# Fitting a minibinder to a Thoeris anti-defense 2-like protein

A site that combines exposed hydrocarbon with an open strand edge poses a double problem: its partner must cover nonpolar side chains while aligning backbone hydrogen bonds. The Thoeris anti-defense 2-like domain-containing protein from Caeruleovirus presented such a site to a 63-residue minibinder.

Target sequence: MGMNCHYYDNVLPLLEEGKKFRRESWHKDVFLYYIPGHELSAALKYGYGEYIGEPRFEGTVVMRTALNTLCMGYQPSDRDRDANDWTLVE

Starting binder: SIERMIDAAIAHGVNDMGMPESASLEEVFIAVVAYFKSRGRRATIDLDLLERRFREAIRRKRQ

The two are predicted to dock like this:
Amino acid sequence: MGMNCHYYDNVLPLLEEGKKFRRESWHKDVFLYYIPGHELSAALKYGYGEYIGEPRFEGTVVMRTALNTLCMGYQPSDRDRDANDWTLVE
Amino acid sequence: SIERMIDAAIAHGVNDMGMPESASLEEVFIAVVAYFKSRGRRATIDLDLLERRFREAIRRKRQ
């Protein structure tokens, strides 16, 4: 018995926990994952010193595509938002 | 161009921000995402290109 999430809004908190999701209708290599805002902030602070700004990055959802690319800032279409075939990627 | 932005992001990380030579490709990608977001830009990034440009930047720094 497979378990799918209905609605992207239910998927997003799970992505934020570090889980990976895709729609069953997508190519098997396509999935979403999340980069927390604090990881983005830390990346800008490599060796920056005491005068770094306080960048307030919101976390971002990334889509890995079937073409070995990463699309930063995934935004669900209305169709994706309402989908009932969101499944966990192991 | 996106390629020039990627090169600028990597150069900033390597030369100005102290990104280590041992950084994983994932760490490089996260730094590039942060650079793009700080400039209000978005992109789809080719991972093979990203890796090649990072290794080139490291080699140049050693010279």

All structures and effects on binding were computed, and are best read as plausible estimates rather than measurements.

Initially, the binder's second helix lay across target I35, L40, L44, F57, V62, L70 and M72. Binder A43, I45 and L47, in and around a short strand, formed backbone hydrogen bonds with target M72, L70 and N68, while the first helix and following loop met the target loop around Y46. Each trial edited the best design so far, called the template.

## Trial 1: G18→W and F29→W

Together, G18→W and F29→W were predicted to be neutral, and the template stayed. Binder loop residue G18 had only grazed target Y46, whereas W18 lay against target K45 and Y46. In the second helix, F29→W traded target I35, V62 and L70 for target Y33. Binder H12 and D16 also gained hydrogen bonds to the target backbone, so gains and losses may have cancelled.

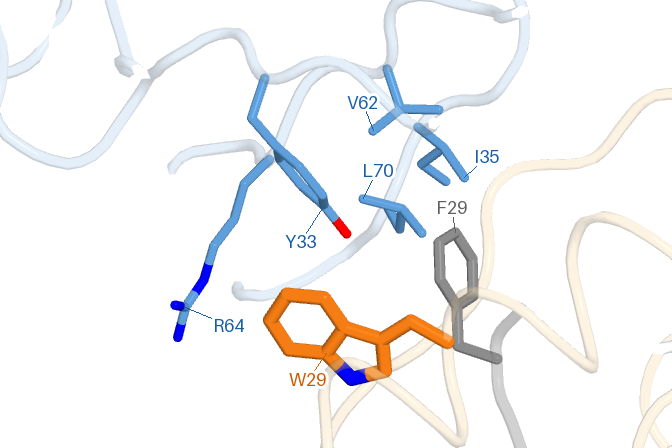
F29→W near target Y33, I35, V62 and L70, with the old side chain gray, the new one orange and target residues blue. Throughout, dashed lines are the polar contacts of just the one model drawn; the discussion ignores those that don't recur across predictions.

## Trial 2: E27→H and I45→M

The variant with E27→H and I45→M was predicted to bind worse. Binder E27, in the second helix, had scarcely reached target Y46, while strand residue I45 had paired with target L70. The variant could not be placed reliably, leaving the cause unresolved.

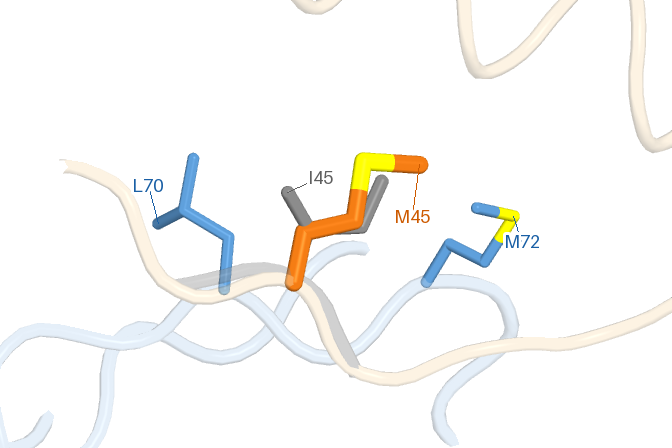
I45→M beside target L70 and M72.

## Trial 3: R42→T

R42→T was expected to enhance affinity and entered the template. The arginine, in the loop before the binder's strand, had hydrogen-bonded to the backbone of target G73; threonine merely brushed target M72. These contacts did not explain the gain, although a shorter side chain may lose less freedom on binding.

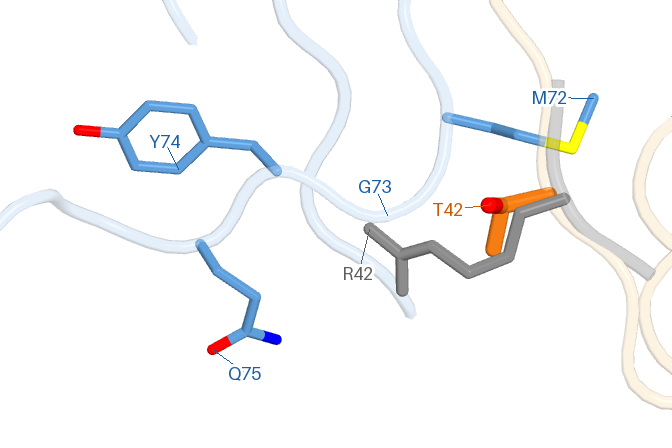
R42→T near target M72, G73, Y74 and Q75.

## Trial 4: A34→D

A34→D was predicted to be strongly deleterious. The alanine's methyl group had projected from the second helix into target L40, L44 and F57, and with aspartate no dependable complex emerged. Burying a carboxylate among these nonpolar groups would probably strip away its water without compensation.

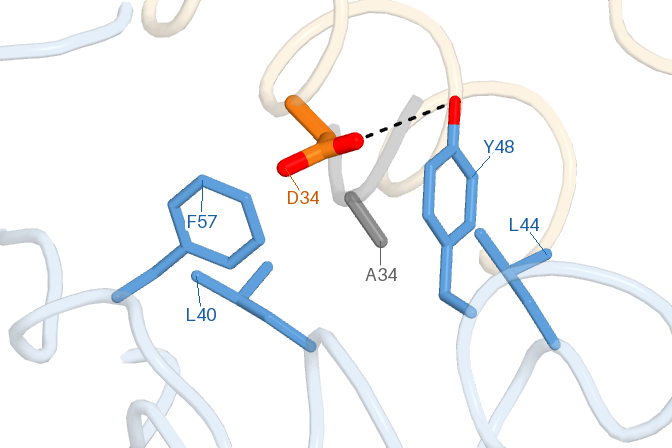
A34→D among target L40, L44, Y48 and F57.

## Trial 5: A34→S and F36→N

Combining A34→S with F36→N was expected to hurt badly. Binder A34 had nestled against target L40, L44 and F57, and F36, on the same helix, against target M72. The variant had no clear binding mode, plausibly because polar groups replaced nonpolar ones, though neither edit was isolated.

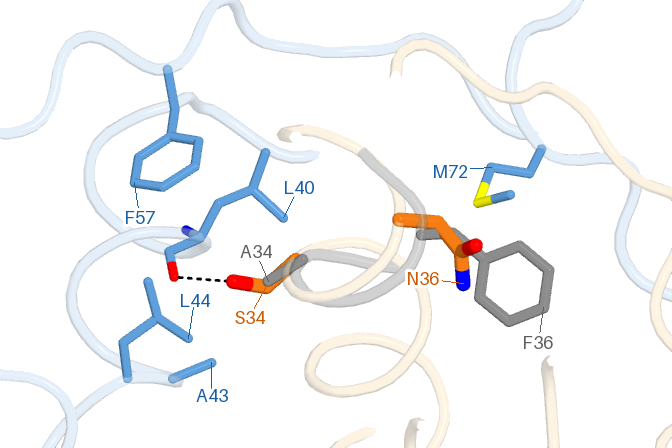
A34→S and F36→N with target L40, L44, F57 and M72.

## Trial 6: D46→T

The modelled interface deteriorated with D46→T. Either side chain at this strand position only skimmed target N68 and T69. Elsewhere, target M72 lost contact with binder I45 and gained it with binder F29, a rearrangement that gave no clear explanation.

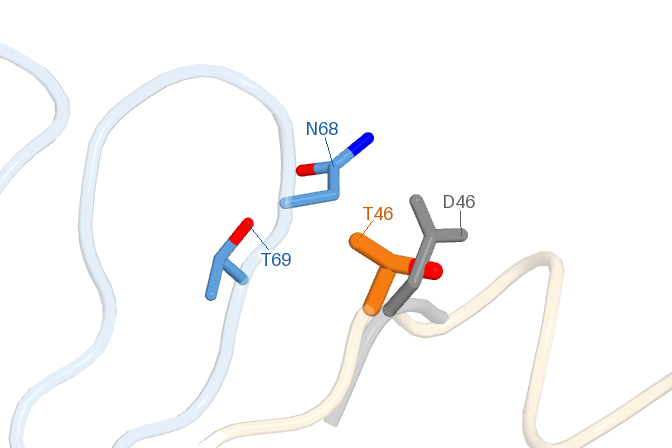
D46→T opposite target N68 and T69.

## Trial 7: V33→A and S38→K

V33→A with S38→K, both in the second helix, was expected to reduce affinity. Valine had bridged target L40 and M72, but alanine reached only the methionine. Lysine kept the serine's contact with target F57. Lost packing at position 33 was a plausible cause, although the added charge could have contributed.

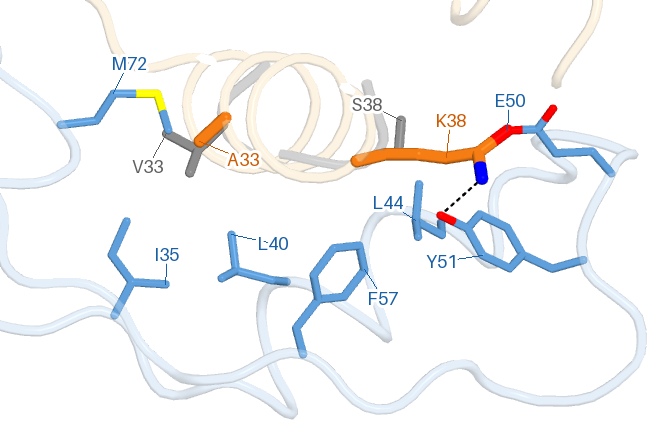
V33→A and S38→K near target L40, F57 and M72.

## Trial 8: M17→N and K37→F

With M17→N and K37→F, the design was predicted to bind far better, and both edits joined the template. In the first helix, methionine had rested on target L44 and K45; asparagine instead hydrogen-bonded to the backbone of target A43 and Y46 and lay against that tyrosine. In the second helix, phenylalanine kept the lysine's contacts with target L40 and F57 and added target T60 and M72. Binder F29 also reached target M72.

An amide suits exposed backbone, and an aromatic ring can cover hydrocarbon without burying a charge. Either or both could have produced the gain.

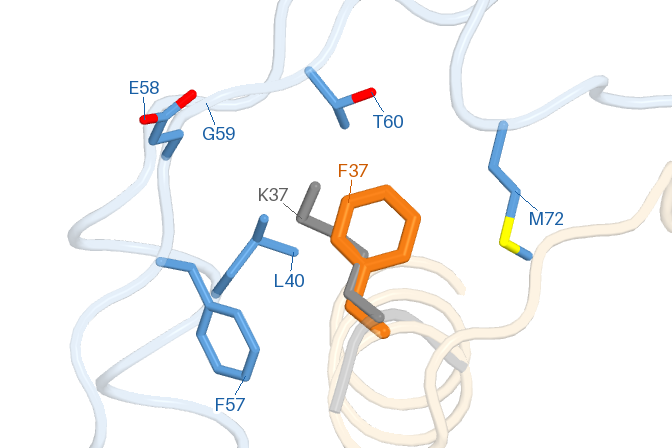
K37→F among target L40, F57, T60 and M72.

## Trial 9: V33→F

The modelled interface deteriorated sharply with V33→F. The ring retained the valine's partners, target L40 and M72, and added target I35, T60 and V62. However, binder F37, a helical turn away, lost target T60 and M72. The two rings apparently competed for the same space.

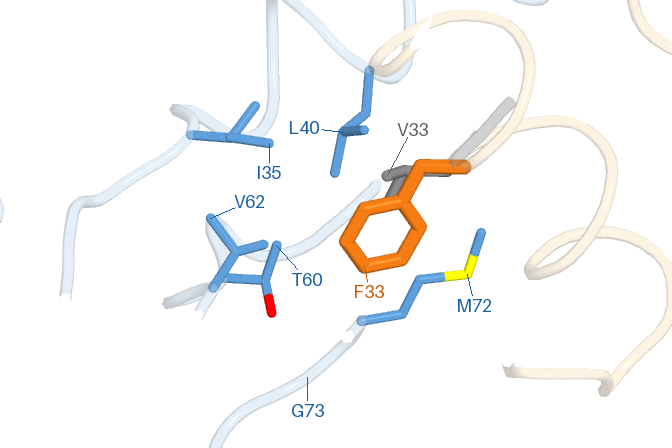
V33→F against target I35, L40, T60, V62 and M72.

## Trial 10: A34→I and A43→I

A34→I plus A43→I was expected to reduce affinity greatly. Binder A34 had faced target L40, L44 and F57, and binder loop residue A43 had bonded to the backbone of target M72. No trustworthy arrangement was found; branched side chains may have crowded either close approach.

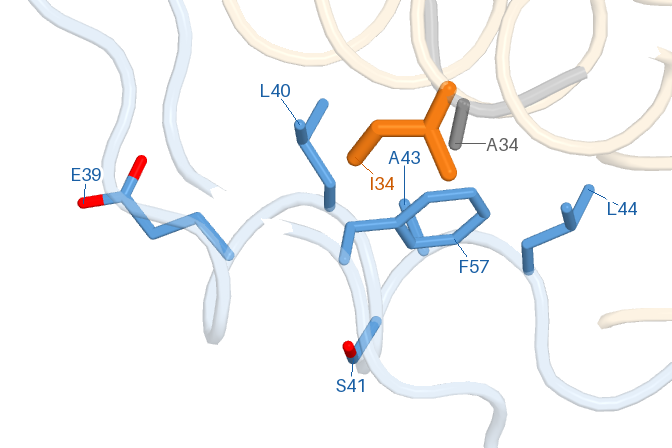
A34→I, with the variant laid onto the template's pose, near target L40, L44 and F57.

## Trial 11: G13→A

G13→A was predicted to be beneficial and was carried forward. Neither residue made a persistent target contact from this position in the first helix. Alanine favors helices more than glycine does, so the benefit may have come from steadying the binder's own fold.

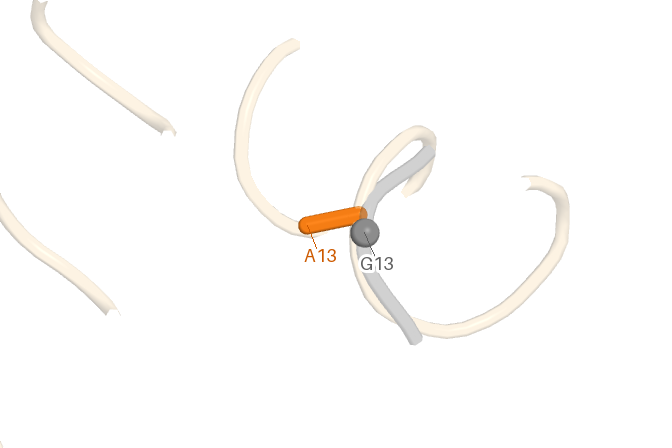
G13→A, with no target residue close enough to be drawn.

## Trial 12: I30→L and L47→F

The pair I30→L and L47→F was predicted to bind far worse. Binder I30, in the second helix, had fitted against target I35, E39 and L40. Binder L47, in the third, had touched target N68 and L70 and bonded to the former's backbone. The variant's placement was uncertain, and since both edits preserved nonpolar character, shape was the likelier problem.

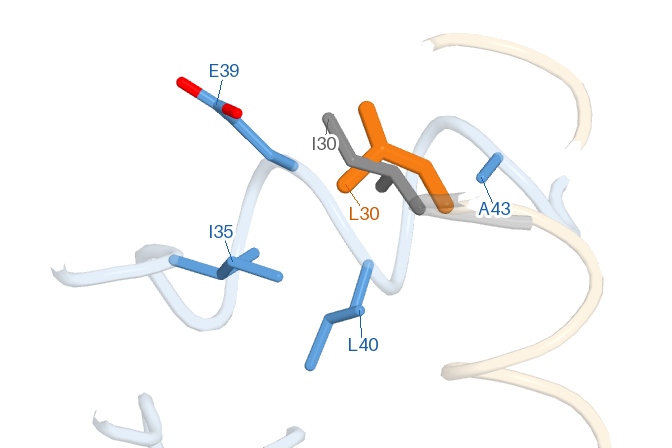
I30→L beside target I35, E39, L40 and A43.

## Trial 13: A34→F and I45→M

A34→F together with I45→M was expected to hurt severely. Binder A34 had sat against target L40, L44 and F57, while I45 had paired with target L70 and leaned on target M72. No convincing complex remained. The ring probably exceeded the space available to alanine, but the methionine may also have mattered.

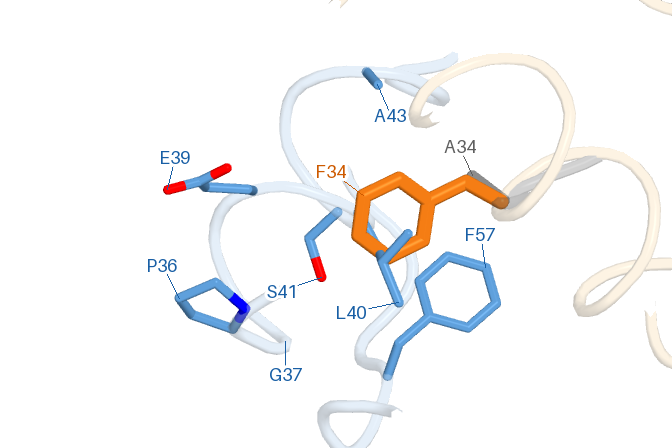
A34→F, with the variant laid onto the template's pose, near target E39, L40 and F57.

## Trial 14: Y35→V and A43→V

Under Y35→V and A43→V, the modelled interface deteriorated greatly. Position 35, in the second helix, stayed at the fringe of target L44. Binder V43 kept the backbone bond to target M72 and now pressed against that residue, while binder F29, F36 and I45 all lost contact with it. The valine may have disrupted their shared packing, although losing the tyrosine could also have disturbed the fold.

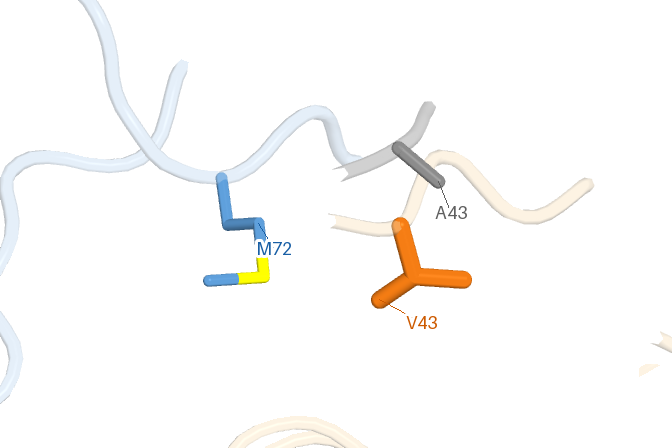
A43→V next to target M72.

## Trial 15: A43→V and R59→E

Pairing A43→V with R59→E was predicted to be highly deleterious. Binder A43 had bonded to target M72, whereas R59, in the third helix, had no lasting target contact. The variant could not be positioned with confidence. Its resemblance to the other enlargements of binder A43 suggested crowding, without excluding an effect of the charge reversal.

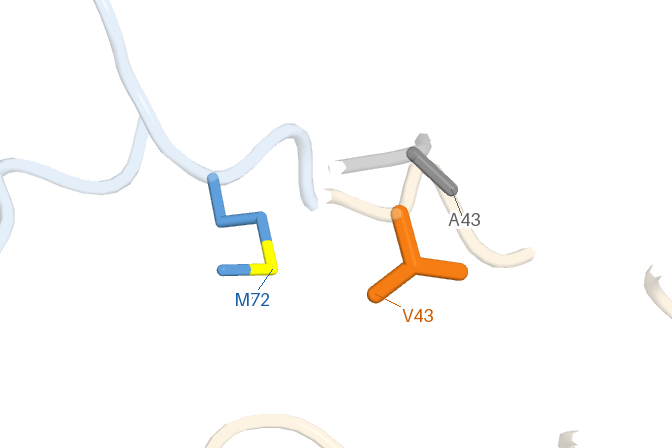
A43→V and target M72.

## Trial 16: A34→M and F36→Y

A34→M with F36→Y was expected to reduce affinity steeply. The alanine had met target L40, L44 and F57, and the phenylalanine target M72; the new contacts could not be established. Excess length at position 34 or a hydroxyl at position 36 could have spoiled the fit.

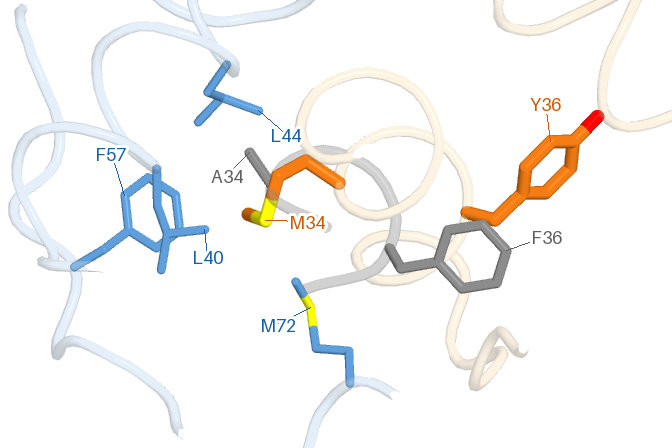
A34→M and F36→Y near target L40, L44, F57 and M72.

## Trial 17: H12→N

H12→N was expected to hurt. Both residues made only glancing contact with target L44 from the first helix, but binder N17 lost its hydrogen bond to target A43. The histidine may have helped position that part of the interface.

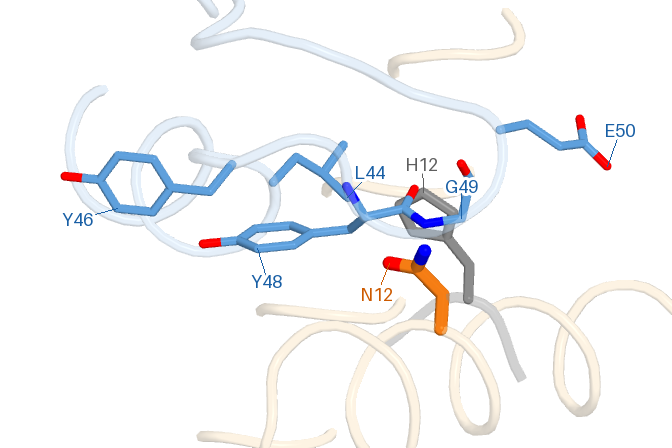
H12→N near target L44, Y46 and Y48.

## Trial 18: I30→F

The I30→F variant was predicted to bind much worse. Isoleucine had lodged among target I35, E39 and L40, and phenylalanine yielded no well-defined complex. A broad, rigid ring presumably could not follow the contour that the branched chain had occupied.

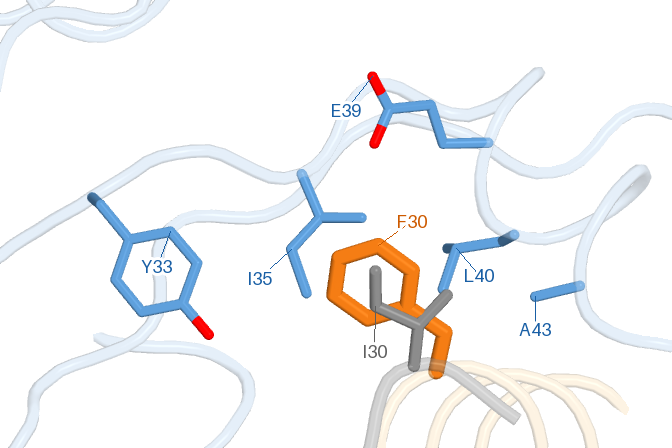
I30→F among target Y33, I35, E39 and L40.

## Trial 19: I45→Q

I45→Q was predicted to be severely deleterious. Isoleucine had combined a backbone bond to target L70 with packing against target M72, and the variant's binding geometry was unresolved. Glutamine is polar and, like the methionine tried earlier, lacks the β-branching that favors strands, so both roles may have suffered.

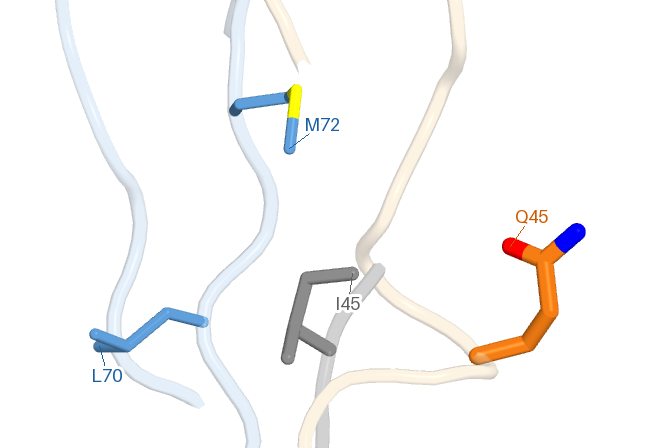
I45→Q, with the variant laid onto the template's pose, beside target L70 and M72.

## The resulting design

The best design carried G13→A, M17→N, K37→F and R42→T. Its interface was modelled with confidence, and it was predicted to bind far better than the start.

Final binder: SIERMIDAAIAHAVNDNGMPESASLEEVFIAVVAYFFSRGRTATIDLDLLERRFREAIRRKRQ

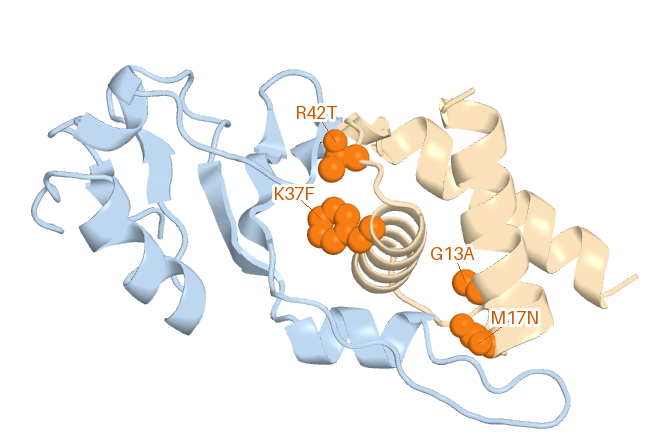
The final complex, with the target pale blue, the binder pale orange and side chains that differ from the start as orange spheres.

## What this target wants from a binder

The predictions favored a closely fitted nonpolar face on the second helix: aromatic F29, F36 and F37 around target M72, branched I30 and V33 against target L40, and small A34 among target L40, L44 and F57. Alongside, they favored backbone pairing through binder A43, I45 and L47, apparently with a small side chain at 43 and a β-branched hydrophobe at 45. At the margins, the preferred design had H12, helix-forming A13, T42, D46 and an amide at 17 facing the target backbone, although N17 was only tested together with F37.

The predictions disfavored a carboxylate at binder position 34, phenylalanine at 30 or 33, and glutamine at 45. Paired edits also argued against enlarging binder A34 or A43. Added hydrophobic bulk appeared useful only where it left the neighboring contacts intact.